Client: How does a binder grip a surface where greasy strand residues and exposed backbone groups lie among charged side chains? That is the problem with my target, a bacterial DUF2283 domain-containing protein.

The target sequence is: MKVKYDKEQDIVYVSFSDEPVYESDEEKPGMILDYSASGRIVGIEMLKASEQLENPSKVEYEIA

My starting minibinder, 90 residues long, is: PPKGPSAERREAFEQGPKGELSPLERLVILAPVMQTVANSYANEDPALARALREAVADMIEEARRSDDLAAVLARYMQRFSDILQRYLAQ

A model of the two together, with the target as the first chain:
């Protein structure tokens, strides 16, 4: 299970499983769901993450 | 089909020291991601939206109390996965 951010492309990747991604679908604009061959959701890709997501620093403040 | 584009892009852009984010950094990113997912379903699937929002709030609260953020991350990554499978998987 992994969470990664590509600063150059502004994409956040959330991976729930090591299963291969079989099919990807842009369920909502800028939100891609990744599916395994069995139809299980194995990941999420958030495009234009800095524009879509609330301020991550606010979350860090709440946790700290 | 081969690995999807997201797997290839994740491989290509591992970053930071040895390409890892800390558990705190991962939680800080994961919370707004899952909140945004929840908001996108607020009208279409209110039960899914509620389940995701509740899980985000619980995750933040547990992270505030925990000395082991990696354990919190692992637990809530599994909880988010379970929620998404229940409501969205085919």
């Amino acid at each position: 299970m992994k969470v990664k951010y590509d600063k150059e492309q502004d994409i956040v990747y959330v991976s729930f499983s090591d299963e291969p991604v079989y099919e990807s679908d842009e369920e909502k604009p800028g939100m891609i769901l990744d599916y395994s061959a069995s139809g299980r959701i194995v990941g999420i890709e958030m495009l234009k993450a800095s524009e879509q997501l609330e301020n991550p620093s606010k979350v860090e403040y709440e946790i700290a | 089909p081969p690995k999807g584009p997201s797997a290839e892009r994740r491989e290509a852009f591992e970053q930071g020291p040895k390409g890892e984010l800390s558990p705190l950094e991962r939680l800080v990113i994961l919370a707004p991601v899952m909140q945004t997912v929840a908001n996108s379903y607020a009208n279409e699937d209110p039960a899914l939206a509620r389940a995701l929002r509740e899980a985000v709030a619980d995750m933040i609260e547990e992270a505030r109390r925990s000395d082991d953020l990696a354990a919190v991350l692992a637990r809530y990554m599994q909880r988010f996965s379970d929620i998404l499978q229940r409501y969205l998987a085919q």

Consultant: It has to cover the nonpolar patch while leaving polar groups with either water or a partner. All the structures and binding outcomes here are computational estimates, and none has been measured.

Client: What does p.Val28Tyr do, in the binder's second helix?

Consultant: It makes no appreciable difference in silico, so the starting design remains the incumbent, the best so far. Valine rests against target Pro56, Val59 and Glu60, whereas tyrosine keeps only Glu60. Binder Ser6 also loses its hydrogen bonds to the target. The contacts don't explain why these losses are tolerated.

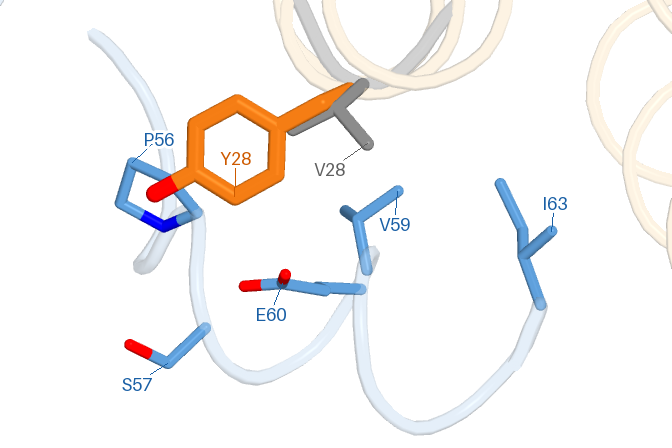
The swap p.Val28Tyr, with the old side chain gray, the new one orange, and target residues including Pro56, Val59 and Glu60 blue. These views use one predicted model apiece and draw its polar contacts as dashes; the text follows the consensus of the predictions, so the two can differ.

Client: And p.Ser40Asn, farther along that helix?

Consultant: It is predicted to stabilize the complex, and this candidate becomes the incumbent. Both side chains meet target Lys28, while elsewhere binder Pro32 gains contact with target Glu54, and binder Met34 with target Phe16. The longer polar amide may suit the lysine's surroundings, though no new hydrogen bond appears.

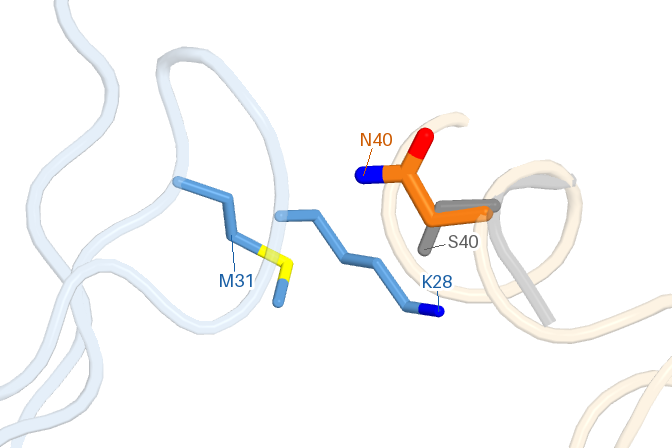
The swap p.Ser40Asn beside target Lys28 and Met31.

Client: What about p.Arg26Pro, early in the same helix?

Consultant: The model rates it about level, so Arg26 stays. Arginine and proline both lie against target Val3, which suggests that the positive charge contributes little here.

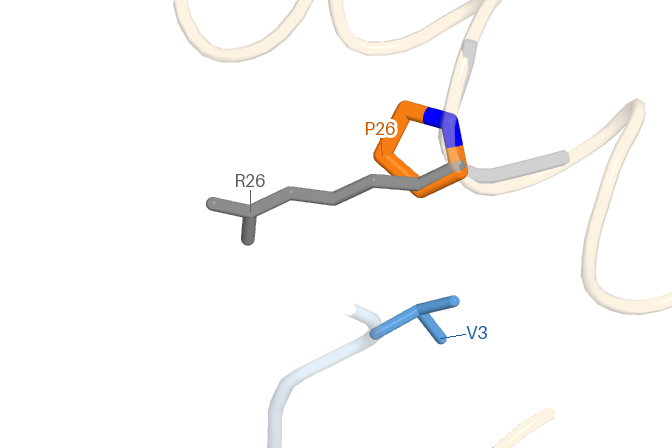
The swap p.Arg26Pro beside target Val3.

Client: Suppose the first helix takes p.Phe13Leu and p.Glu14Gly together?

Consultant: Predicted binding is essentially unchanged, and neither is kept. In this comparison neither original residue holds a steady contact, although Phe13 does in the starting model. The new leucine only grazes target Glu60, and the glycine has no lasting partner. This helix may be loosely positioned.

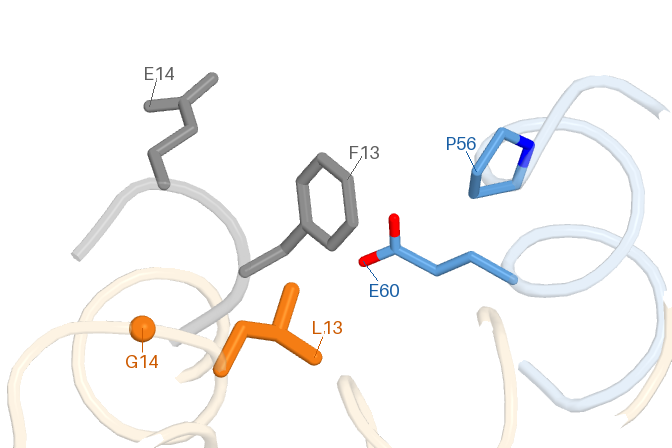
The swaps p.Phe13Leu and p.Glu14Gly, with target Pro56 and Glu60.

Client: How about p.Met77Ile with p.Ser81Thr, in the fourth helix?

Consultant: That candidate underperforms in silico and is dropped. Binder Met77 spans target Met1, Val3, Val14 and Phe16, but isoleucine reaches only Met1 and Phe16. Threonine retains serine's contact with target Phe16. Losing methionine's flexible reach is a plausible cause, but both replacements are beta-branched, which can fit awkwardly in a helix, and their effects can't be separated.

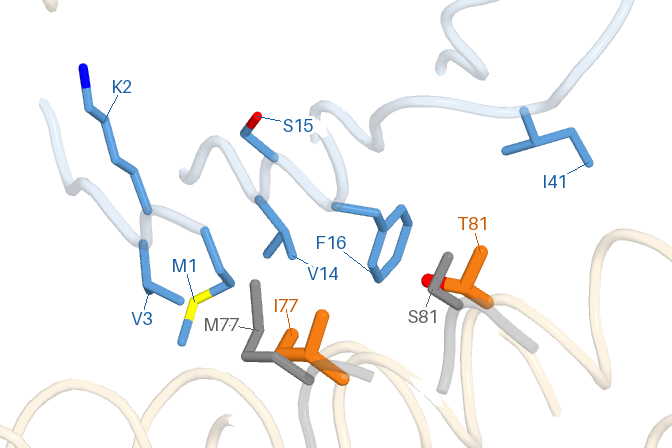
The swaps p.Met77Ile and p.Ser81Thr among target residues including Met1, Val3, Val14 and Phe16.

Client: And p.Ala89Leu, in the binder's tail?

Consultant: It is about as likely to bind, by the model, so the incumbent stands. Alanine skims target Gly39 and Ile41, while leucine settles against target Arg40 and Ile41. Binder Met34 meanwhile loses target Phe16, so the closer contact at the edge may be offset elsewhere.

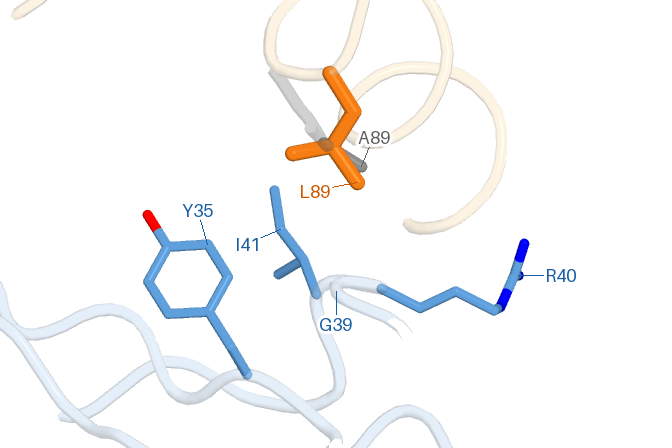
The swap p.Ala89Leu near target Tyr35, Gly39, Arg40 and Ile41.

Client: What happens with p.Leu84Tyr, in the fourth helix?

Consultant: It is predicted to destabilize the complex severely, so Leu84 stays. Leucine sits against target Phe16, and tyrosine extends to target Ile41 and Ile44 as well. However, binder Pro32, Met34 and Arg64 lose their packing with target Glu54, Phe16 and Ile63, respectively. The larger ring and its hydroxyl probably fit this nonpolar patch poorly and shift the binder. Touching more residues need not mean fitting better.

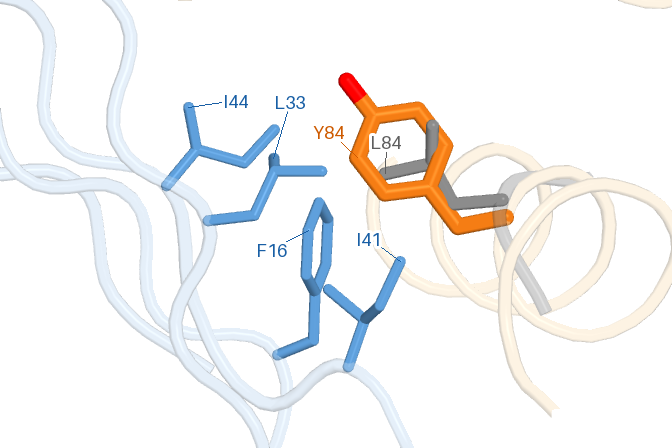
The swap p.Leu84Tyr among target Phe16, Leu33, Ile41 and Ile44.

Client: What of p.Arg26Gln in the second helix, paired with p.Leu69Lys in the fourth?

Consultant: The pair outperforms the incumbent in silico, and both swaps carry forward. Glutamine keeps arginine's contact with target Val3 and adds a hydrogen bond to its backbone. Lysine hydrogen-bonds to the backbone of target Ile63, where leucine had no steady partner. Amide and ammonium groups suit exposed backbone, so either swap could help, and this candidate can't divide the credit.

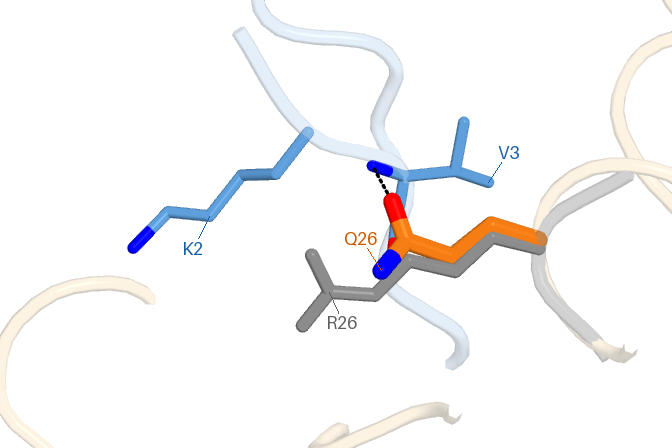
The swap p.Arg26Gln beside target Lys2 and Val3.

Client: And p.Pro1Leu at the amino terminus, with p.Tyr41Ala in the second helix?

Consultant: The computed result is roughly a tie, and neither is adopted. Leucine brushes target Tyr22, where proline had no stable contact. Alanine gives up tyrosine's contacts with target Lys28 and Met31. The ring seems dispensable, although gains elsewhere, including a salt bridge from binder Arg64 to target Glu62, may compensate.

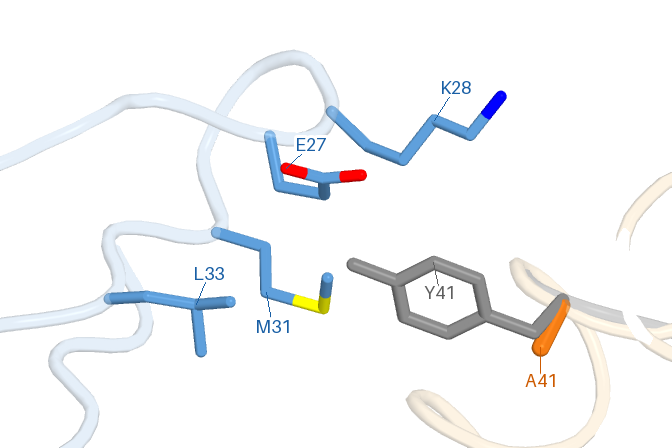
The swap p.Tyr41Ala near target Glu27, Lys28, Met31 and Leu33.

Client: How does p.Phe13Arg fare, in the first helix?

Consultant: Predicted stability hardly moves, and Phe13 stays. In this incumbent the ring lies across target Lys4, Tyr5, Asp6 and Tyr13, whereas arginine finds no consistent partner. Those contacts apparently matter less than their extent suggests.

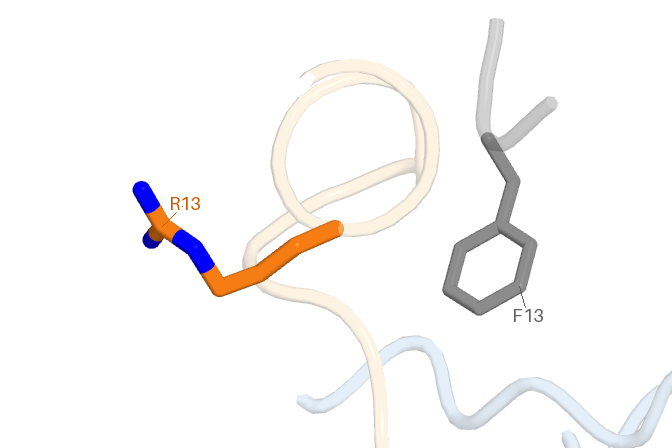
The swap p.Phe13Arg, with the old binder overlaid on the new pose and no target residue near enough to draw.

Client: What about p.Pro2Asp near the terminus, plus p.Ala74Phe in the fourth helix?

Consultant: They come out about even in silico and are left behind. Proline leans on target Tyr22, while aspartate only skims it and neighboring Glu23. Phenylalanine makes fuller contact with target Met1 than alanine does. The effects could cancel, or both could be small.

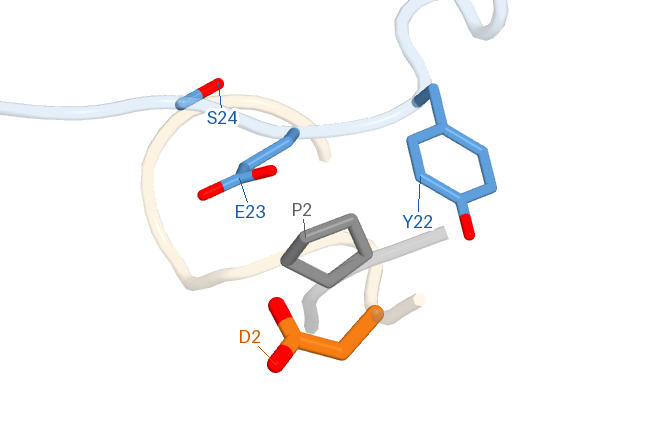
The swap p.Pro2Asp near target Tyr22, Glu23 and Ser24.

Client: And removing just a hydroxyl, with p.Tyr41Phe?

Consultant: The model finds it comparable, so Tyr41 remains. Phenylalanine keeps target Met31 and trades target Lys28 for Glu27. Together with the alanine candidate, this suggests a permissive position.

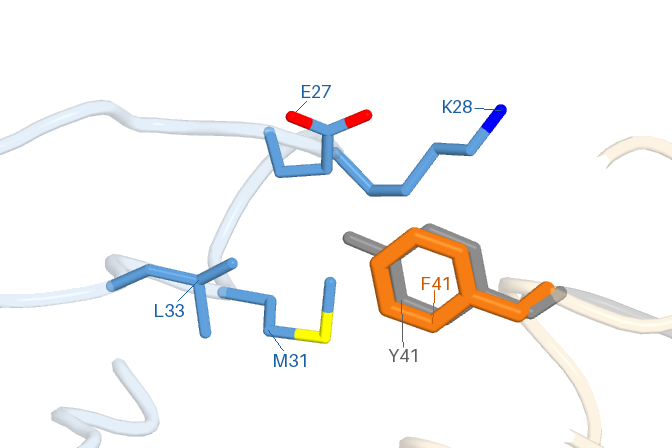
The swap p.Tyr41Phe near target Glu27, Lys28, Met31 and Leu33.

Client: What does p.Gln26Tyr do, in the second helix?

Consultant: That candidate is far less likely to bind, by the model, and Gln26 stays. Tyrosine still touches target Val3 but loses the backbone hydrogen bond, and binder Leu21 parts from target Val3 and Lys4. Arginine and proline lack that bond too, so its loss may be only part of the cost, with the bulky ring also displacing the neighboring binder loop.

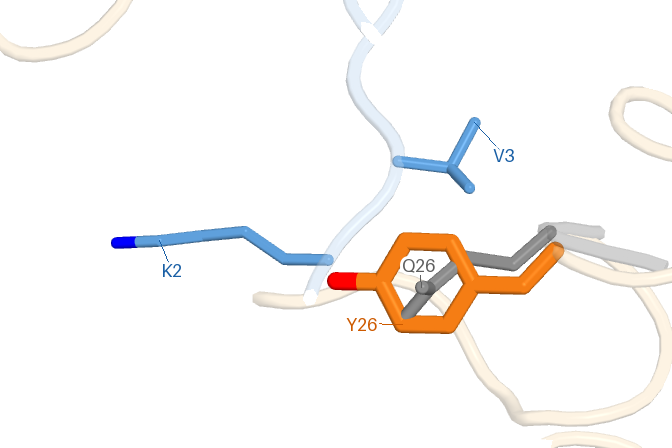
The swap p.Gln26Tyr beside target Lys2 and Val3.

Client: And p.Pro1Gly, at the amino terminus?

Consultant: It is more likely to bind, by the model, and becomes the incumbent. Proline has no steady contact, and glycine merely brushes target Tyr22, as leucine did. Elsewhere, binder Ala7 gains target Val21, and binder Glu20 forms a salt bridge with target Lys4. A freer terminus might let this region settle, but the local contact doesn't explain the gain.

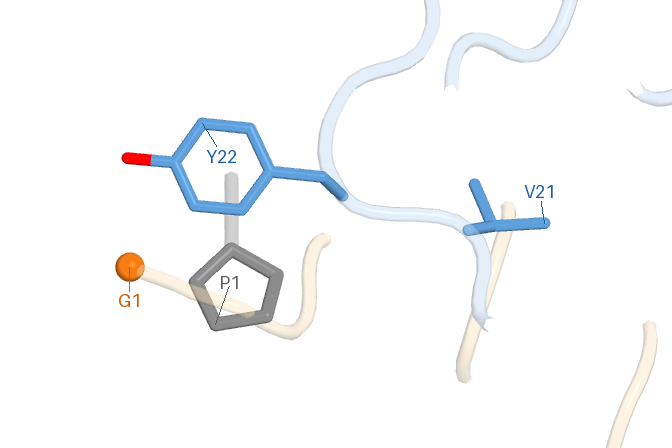
The swap p.Pro1Gly near target Val21 and Tyr22.

Client: What about reversing a charge with p.Lys18Glu, in the loop after the first helix?

Consultant: Computed binding is much the same, and Lys18 is retained. Its salt bridge to target Glu8 disappears, and glutamate finds no replacement. The bridge from binder Glu20 to target Lys4 goes too. These charge pairs may be worth little because water competes for them.

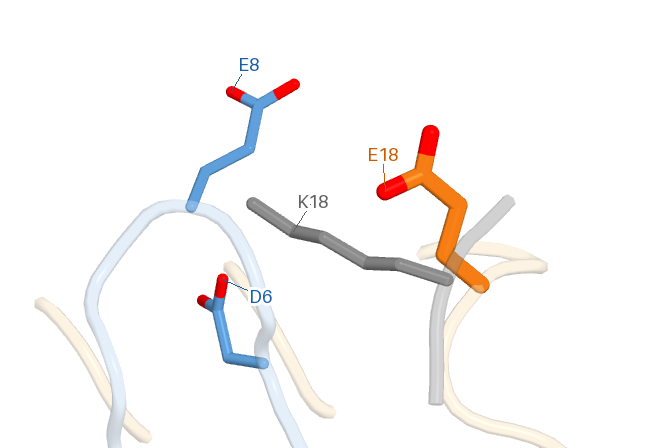
The swap p.Lys18Glu near target Asp6 and Glu8.

Client: And p.Glu20Tyr in that loop, with p.Asn40Trp in the second helix?

Consultant: Together they are predicted to destabilize the complex, so the incumbent holds. Tyrosine reduces the salt bridge with target Lys4 to a glancing touch. Tryptophan keeps target Lys28 and adds Met31, while binder Arg9 loses its bridge to target Glu45. Since the previous candidate tolerates losing the Lys4 bridge, tryptophan's bulk is a reasonable suspect, but neither swap is isolated.

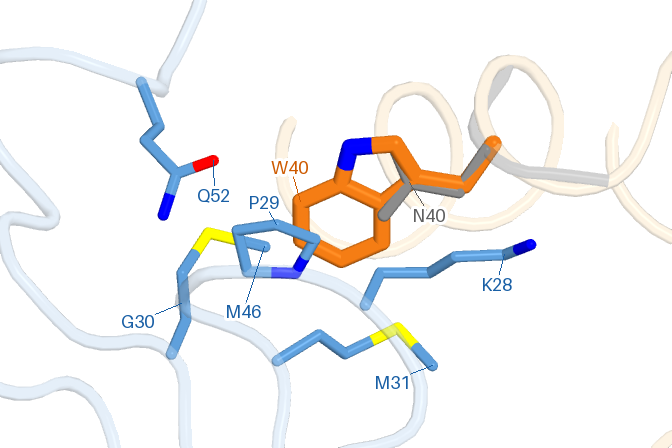
The swap p.Asn40Trp among target residues including Lys28, Met31 and Met46.

Client: Which design comes out best overall?

Consultant: The one carrying p.Pro1Gly, p.Arg26Gln, p.Ser40Asn and p.Leu69Lys. It far outperforms the start in silico, and its interface is predicted with confidence.

Its sequence is: GPKGPSAERREAFEQGPKGELSPLEQLVILAPVMQTVANNYANEDPALARALREAVADMIEEARRSDDKAAVLARYMQRFSDILQRYLAQ

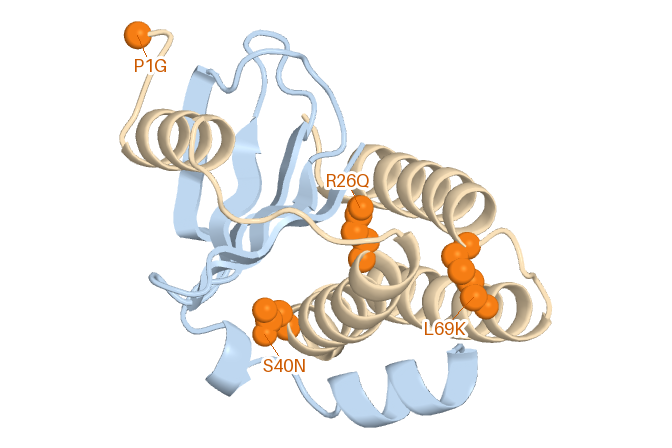
The whole final complex, with the target pale blue, the binder pale orange, and side chains that differ from the start as orange spheres.

Client: So what does this target want from a binder?

Consultant: The predictions favor a closely fitted nonpolar face on the second and fourth helices. Binder Ile29, Leu30, Val33, Met34 and Val37 cover target Val3, Val12, Val14, Met31, Ile44 and Met46, though no candidate varies them. Alongside, they favor flexible methionine at binder position 77, small serine at 81 and leucine at 84, all around target Phe16.

At the margins, the predictions favor modest amides at binder positions 26 and 40, with Gln26 bonding to the backbone of target Val3 and Asn40 beside target Lys28. Binder Lys69 reaches the backbone of target Ile63, though its separate value is unknown, and glycine is preferred at the binder's amino terminus. Binder positions 13, 18, 28, 41 and 89 tolerate the swaps tried.

They disfavor tyrosine at binder position 26 or 84 most strongly, and also Ile77 with Thr81, and Tyr20 with Trp40. No candidate that introduces an aromatic ring improves predicted binding, so fit and backbone hydrogen bonding look more promising here than added bulk.